Biochemist: The binder covers a mostly helical surface, with exposed hydrophobic side chains among charged ones, on a bacterial nucleotidyltransferase substrate binding protein of the HI0074 family.

The target is: MTEAQLNLTPLQNAIARLDEGLARYRRDTTDDQIRDGLIQRFEFTYEICHKTLKRYLRAISPTPAEYDHMAFADLIRSANEHGLLRGDWPVWRGWREMRGRTSRAYDEVIALEVVMGIPNFLAEARFLSEQLQRRETGRGGEGEGKTHHEPLPGAKS

The starting minibinder, 66 residues long, is: MTPDERQIERYKADPKRLHHQIKAAKAEAGKGSPAGARAAKRLTRKQLEALLALFDLTDKVEREKQ

Predicted complex (target, then binder):
């Protein structure tokens, strides 16, 4: 059984909706419903990033079972070692803390703190999505022909 | 943390400080204070401007990382 093709559509859709939510919030930062919807989109996007990272790293790993119970910090370190993330563990610990606060986002100060962190998270989620898309194109493109820029020269080292 | 990331964190202080000041001003407005009502409106506008400035700075910093 091969896991050659990772479906990135859920992640791309989540990022697009998060971006839309942020744009709406910029037009009316006093609207609690817009703010709450934005925070909900952050929650969803965060969870999709986590699931997609895990699925990808499992799929390319010679020991996939290792990821089934891997601590989140180790998952982030592994993702970072593969060049999938710009943020290191301290940065991602911050977003994990932010995600944990969303259960109390009915408190206006907490909601404000969460939304202030969303633009940075969105940039990271976009980076992840772009990195995964490039790698999936390379893994699953045997029939598509990557015409291109084939550097070929494989002759060096 | 980079210098730009430190600046973003400093910018986050203003909306939080303003939130508390707005809450206090709204409490005075609820007691019938015209000065409290004016302060709440002014501070709310300041918070909007601070949030937009923070988001603009964040977008700029993240774009420069690309």
């Amino acid at each position: 059984m091969t896991e050659a093709q990772l479906n990135l559509t859920p992640l791309q859709n989540a990022i697009a909706r998060l971006d839309e939510g942020l744009a709406r919030y910029r037009r009316d930062t006093t609207d609690d419903q817009i703010r709450d919807g934005l925070i909900q989109r952050f929650e969803f996007t965060y969870e999709i990033c986590h699931k997609t990272l895990k699925r990808y790293l499992r799929a390319i790993s010679p020991t996939p079972a290792e990821y089934d119970h891997m601590a989140f910090a180790d998952l982030i370190r592994s993702a970072n070692e593969h060049g999938l993330l710009r943020g290191d563990w301290p940065v991602w610990r911050g977003w994990r803390e932010m995600r944990g606060r969303t259960s109390r986002a009915y408190d206006e100060v907490i909601a404000l703190e969460v939304v202030m962190g969303i633009p940075n998270f969105l940039a990271e989620a976009r980076f992840l999505s772009e990195q995964l898309q490039r790698r999936e194109t390379g893994r699953g493109g045997e029939g598509e022909g990557k015409t291109h820029h084939e550097p070929l020269p494989g002759a060096k080292s | 943390m980079t210098p730009d990331e430190r600046q973003i964190e400093r910018y986050k202080a203003d909306p939080k400080r303003l939130h508390h000041q707005i809450k206090a001003a709204k409490a005075e407005a609820g007691k019938g204070s015209p000065a409290g009502a004016r302060a709440a409106k002014r501070l709310t506008r300041k918070q909007l401007e601070a949030l937009l400035a923070l988001f603009d700075l964040t977008d700029k910093v993240e774009r420069e990382k690309q």

How do they meet?

Structural biologist: Binder helix 1 lies against the target's E108, V109, E113 and M116. Helix 2 also reaches M116, and covers target residues including Y25, R26, T29 and P119. All the structures and outcomes here are computed, with none measured.

Biochemist: What does P15->V do in binder helix 1?

Structural biologist: The modelled interface improves. Proline touches only the target's M116, while valine reaches L112 too. The binder's H19 also gains contact with target L112, and its L48 with target T30. Valine probably covers the hydrophobic patch more fully, and it restores a backbone NH. This design becomes the template, the best so far, on which further mutations are made.

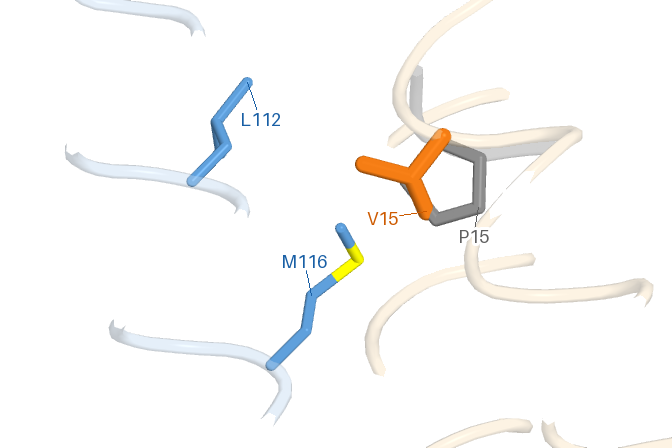
P15->V beside target L112 and M116, with the old side chain gray, the new one orange and target residues blue. Dashes in these pictures mark polar contacts in a single prediction; the text goes by what most predictions agree on, which may be fewer bonds.

Biochemist: And K12->W, in the same helix?

Structural biologist: The modelled interface deteriorates sharply. Lysine rests against the target's M116, but the tryptophan design cannot be placed reliably. The rigid ring may be too bulky there.

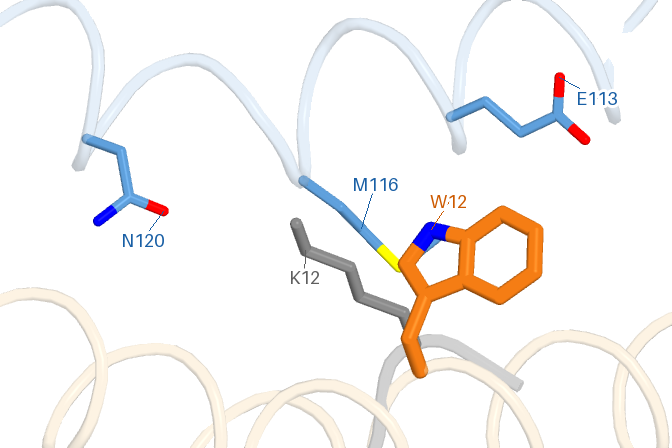
K12->W overlaid on the template's pose, with target E113, M116 and N120.

Biochemist: What about L51->Y in helix 2?

Structural biologist: It brings a large deterioration. Leucine sits among the target's Y25, T29 and M116. Tyrosine yields no dependable pose, so I can only infer that its longer, polar-tipped side chain fits that space poorly.

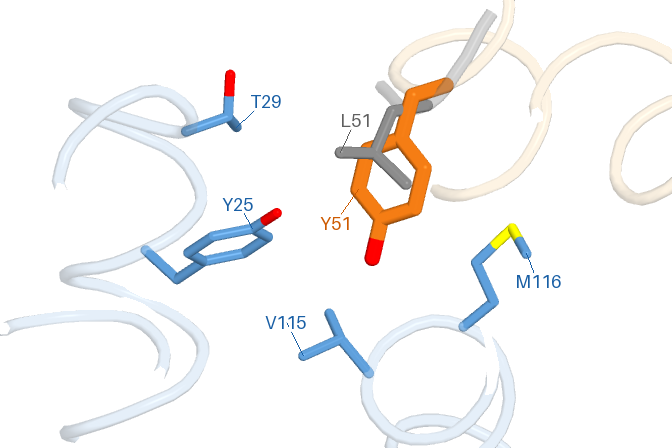
L51->Y overlaid on the template's pose, with target Y25, T29, V115 and M116.

Biochemist: How does V15->W fare?

Structural biologist: The modelled interface deteriorates greatly. Valine lies against target L112 and M116, whereas tryptophan leaves the binder's placement uncertain. Both are hydrophobic, which suggests that size matters here.

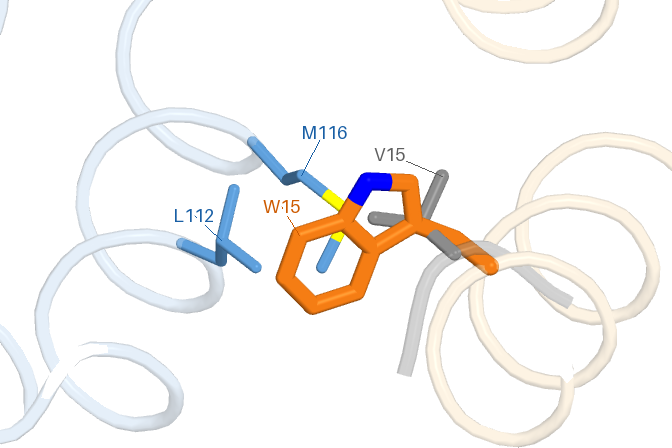
V15->W overlaid on the template's pose, with target L112 and M116.

Biochemist: What follows from L54->Q in helix 2?

Structural biologist: A steep deterioration. Leucine contacts the target's M116, and no trustworthy arrangement emerges with glutamine. A flexible, polar amide is plausibly a poor cover for methionine.

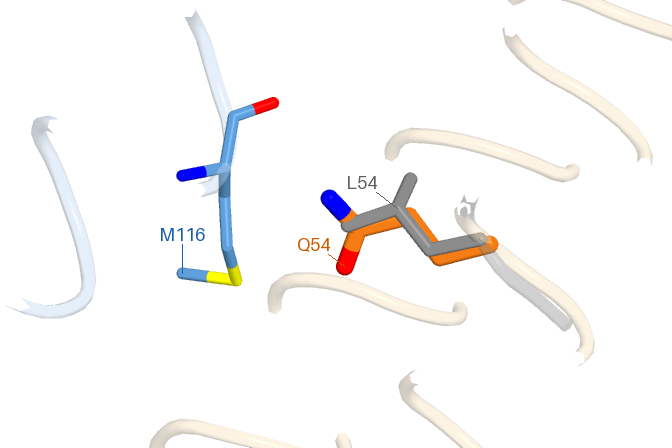
L54->Q overlaid on the template's pose, with target M116.

Biochemist: Back in helix 1, what does K16->N do?

Structural biologist: The modelled interface deteriorates severely. Lysine lies along target E113 and M116, forming a salt bridge with E113, while the asparagine design has no reliable pose. Asparagine lacks both the charge and the long hydrocarbon stem, so this design cannot separate their roles.

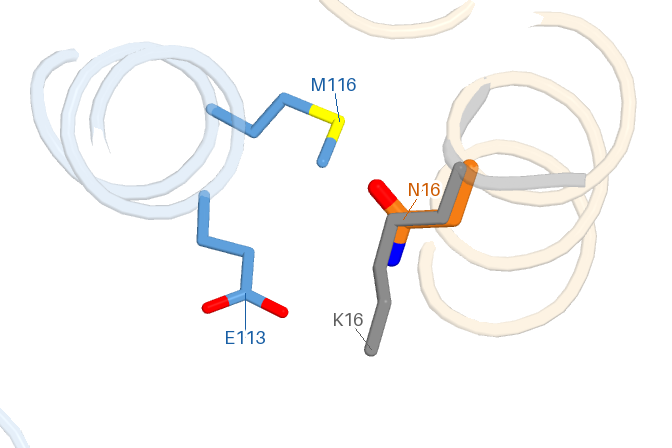
K16->N overlaid on the template's pose, with target E113 and M116.

Biochemist: And K16->I?

Structural biologist: The modelled interface improves greatly. Isoleucine gives up the salt bridge to target E113, keeps M116 and adds V109 and L112. Covering that hydrophobic patch seems to matter more than pairing charges. The gain comes even though binder H19, L51 and K65 lose their packing with target V109, Y25 and R86, respectively. The template now carries V15 and I16.

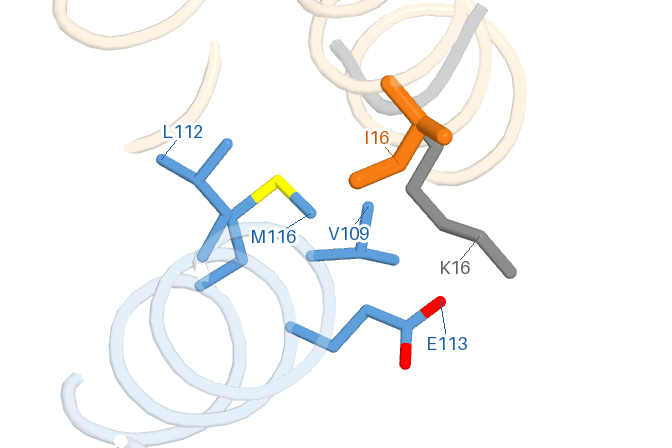
K16->I with target V109, L112, E113 and M116.

Biochemist: How does L54->H compare with that template?

Structural biologist: The modelled interface is essentially unchanged. Histidine keeps leucine's contact with target M116 and adds a hydrogen bond to its backbone, which may offset the cost of burying a polar ring. Elsewhere, binder H19 regains target V109, and binder E62 loses its hydrogen bond to target N120. The template keeps leucine.

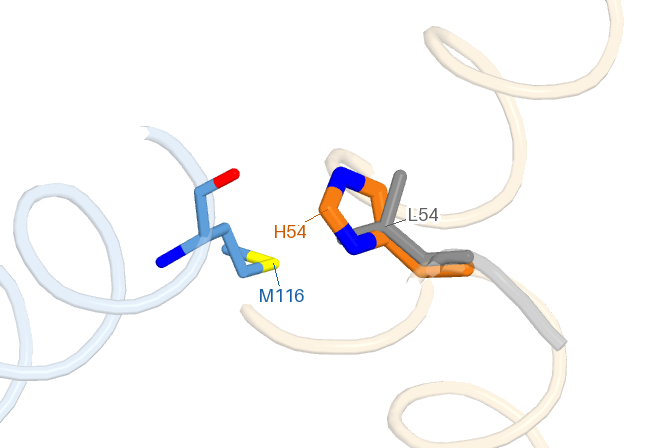
L54->H with target M116.

Biochemist: What does V15->W do now that I16 is present?

Structural biologist: Again the modelled interface deteriorates sharply. Valine's contacts with target L112 and M116 give way to an uncertain pose, so the new neighbour apparently makes no room for the ring.

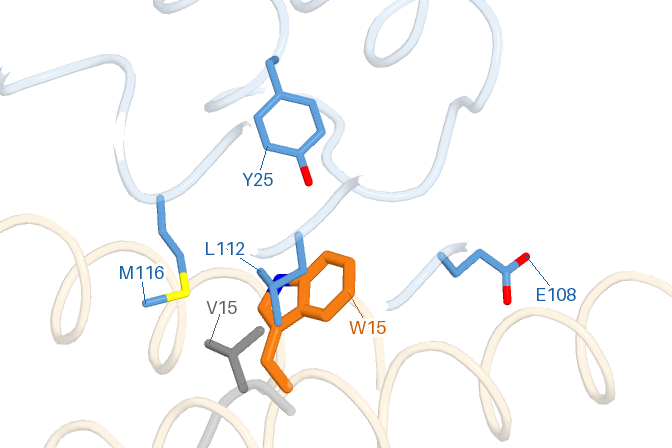
V15->W with target Y25, E108, L112 and M116.

Biochemist: And K65->D, near the binder's C terminus?

Structural biologist: The modelled interface deteriorates. Lysine and aspartate both merely graze the target's R86, so the negative charge earns no salt bridge. Binder E62 loses its hydrogen bond to target N120, but that also happens harmlessly with L54->H, leaving the result unexplained.

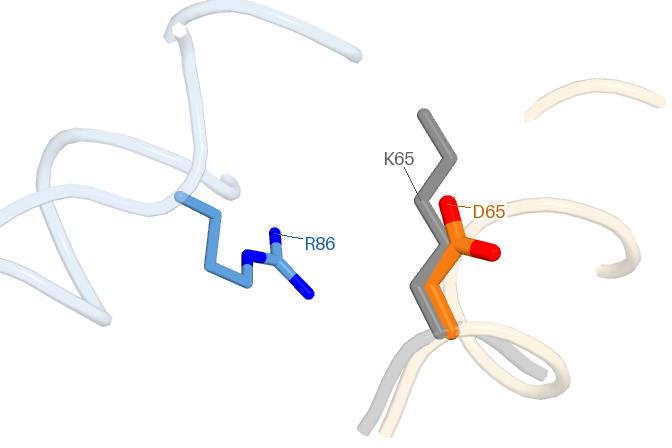
K65->D with target R86.

Biochemist: What happens with L54->R?

Structural biologist: The deterioration is large. Leucine leans on target M116, but with arginine the complex cannot be modelled with confidence. A charged group is probably costly so close to the hydrophobic centre.

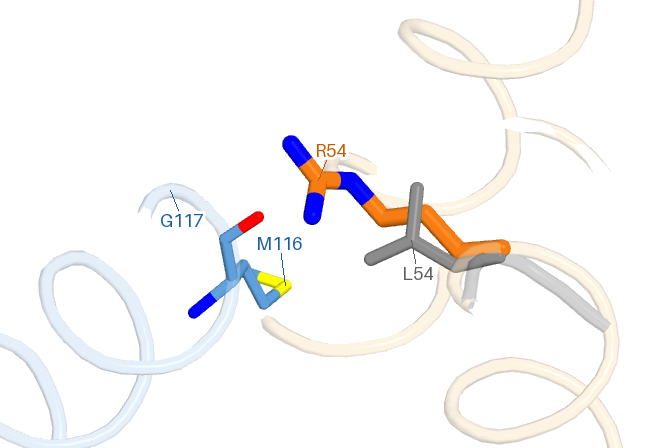
L54->R overlaid on the template's pose, with target M116 and G117.

Biochemist: And L54->M?

Structural biologist: The modelled interface holds steady. Methionine meets target M116 as leucine does, and binder L51 regains target Y25. One medium-sized hydrophobic side chain seems to stand in for another, and the template stays as it is.

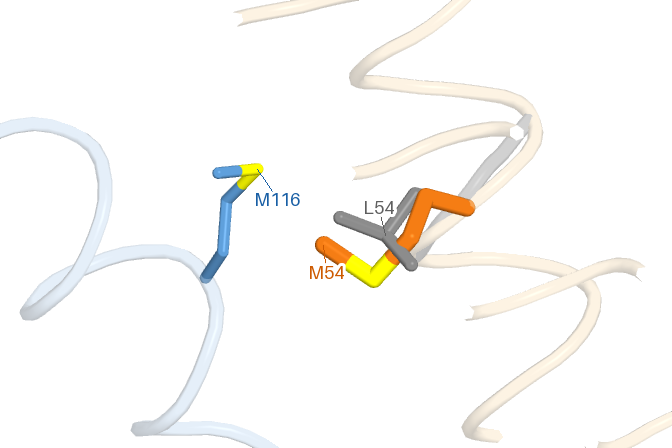
L54->M with target M116.

Biochemist: What about L48->S in helix 2?

Structural biologist: This mutation improves the modelled interface. Leucine rests against T29 in a target loop, whereas serine forms a hydrogen bond with it. A small hydroxyl-bearing side chain may suit that polar residue better. Although binder I16 loses contact with target V109, S48 joins V15 and I16 in the template.

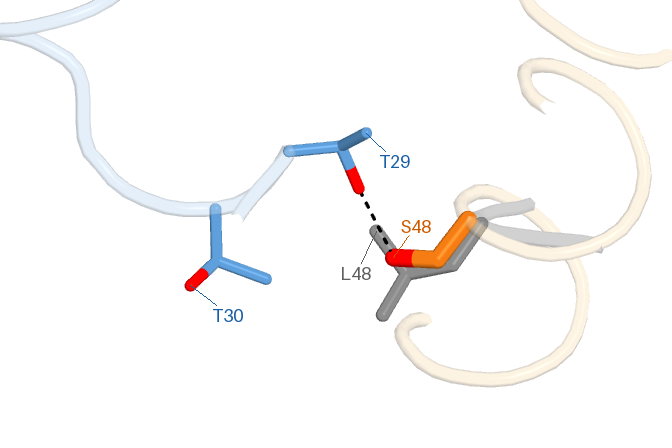
L48->S with target T29 and T30.

Biochemist: How does K65->M fare?

Structural biologist: There is no appreciable change. Methionine, like lysine, only brushes the target's R86, so the positive charge appears dispensable. The template retains lysine.

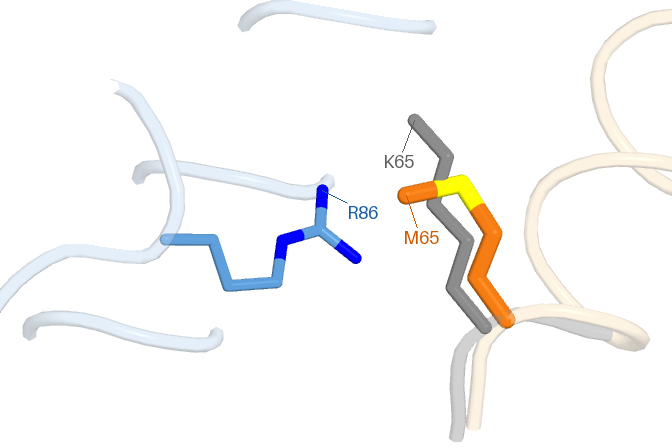
K65->M with target R86.

Biochemist: What does Q47->R do in helix 2?

Structural biologist: The modelled interface stays about level. Glutamine scarcely reaches target L112, while arginine forms a salt bridge with target E108. Meanwhile, binder E62 loses its hydrogen bond to target N120. The changes may cancel, or the bridge may be worth little, and the mutation is not carried forward.

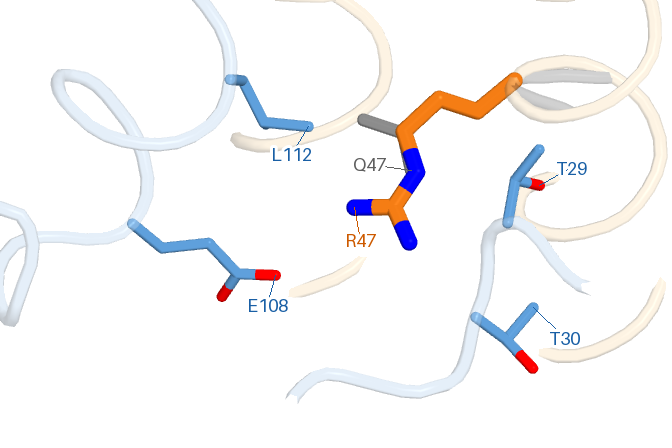
Q47->R with target T29, T30, E108 and L112.

Biochemist: And K12->A in helix 1?

Structural biologist: It leaves the modelled interface much the same. Alanine still touches target M116, suggesting that lysine's length and charge add little. Binder I16 regains target V109, and the bond from binder E62 to target N120 drops out. K12 stays.

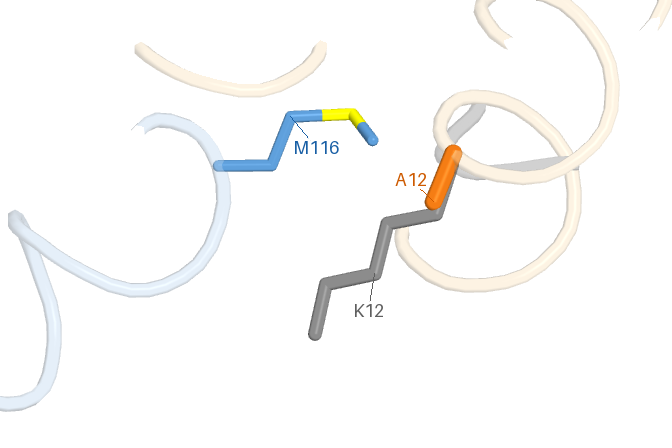
K12->A with target M116.

Biochemist: What comes of V15->E?

Structural biologist: The modelled interface deteriorates. Glutamate keeps valine's contact with target M116, but both it and binder H19 lose L112. New packing of binder F55 on target V115, and of binder E62 on target N120, does not compensate. A carboxylate likely makes a poor partner for the hydrophobic patch.

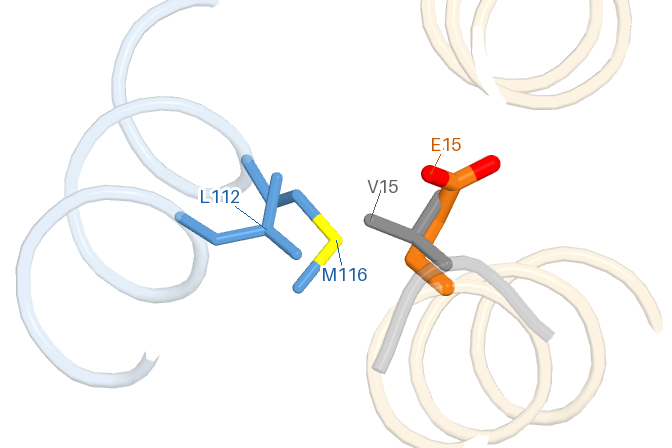
V15->E with target L112 and M116.

Biochemist: And D59->N in helix 2?

Structural biologist: The modelled interface is about as before. In the template, aspartate only skims target R26 and P119, and asparagine skims P119 alone, while binder E62 gains packing against target N120. With no salt bridge at stake in this template, the charge seems to matter little. D59 is retained.

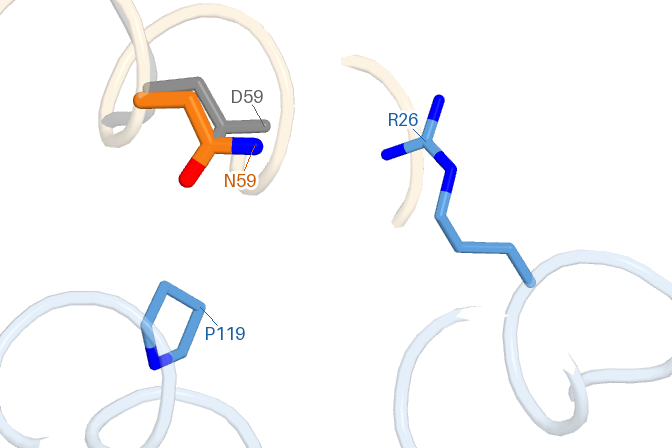
D59->N with target R26 and P119.

Biochemist: Which design is best overall?

Structural biologist: The one combining P15->V, K16->I and L48->S. Its interface is confidently predicted and greatly improved over the start.

Its sequence is: MTPDERQIERYKADVIRLHHQIKAAKAEAGKGSPAGARAAKRLTRKQSEALLALFDLTDKVEREKQ

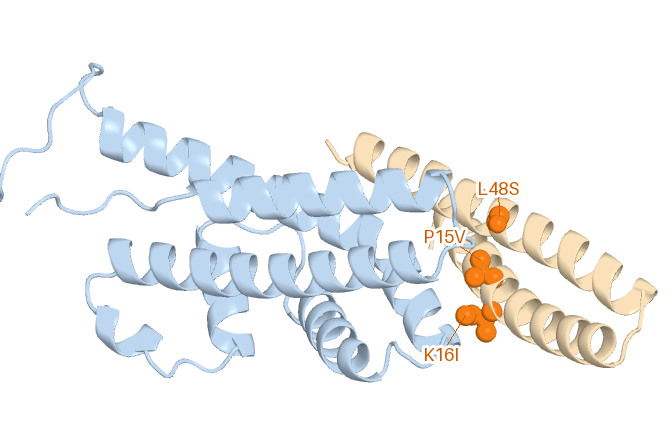
The whole final complex, with the target pale blue, the binder pale orange and the side chains that differ from the start as orange spheres.

Biochemist: So what does this target want from a binder?

Structural biologist: The predictions favor compact hydrophobic side chains around the target's L112 and M116: valine at binder position 15, isoleucine at 16 and leucine at 51. Position 54 accepts leucine, methionine or a hydrogen-bonding histidine, and 12 accepts lysine or alanine. At 48 they favor serine, bonded to the target's T29.

Farther along helix 2, binder F55 sits against target L22, Y25, R26 and P119, with binder L52 and T58 packing alongside. Binder D56 and E62 form salt bridges with target R26 and R86, respectively. None of these positions is varied, so their value is inferred from contacts alone.

The predictions disfavor tryptophan at binder positions 12 and 15, tyrosine at 51, glutamate at 15, asparagine at 16, glutamine or arginine at 54, and aspartate at 65. Changing charges at the rim brings no predicted gain, while the largest comes from hydrophobic cover of the target's L112 and M116.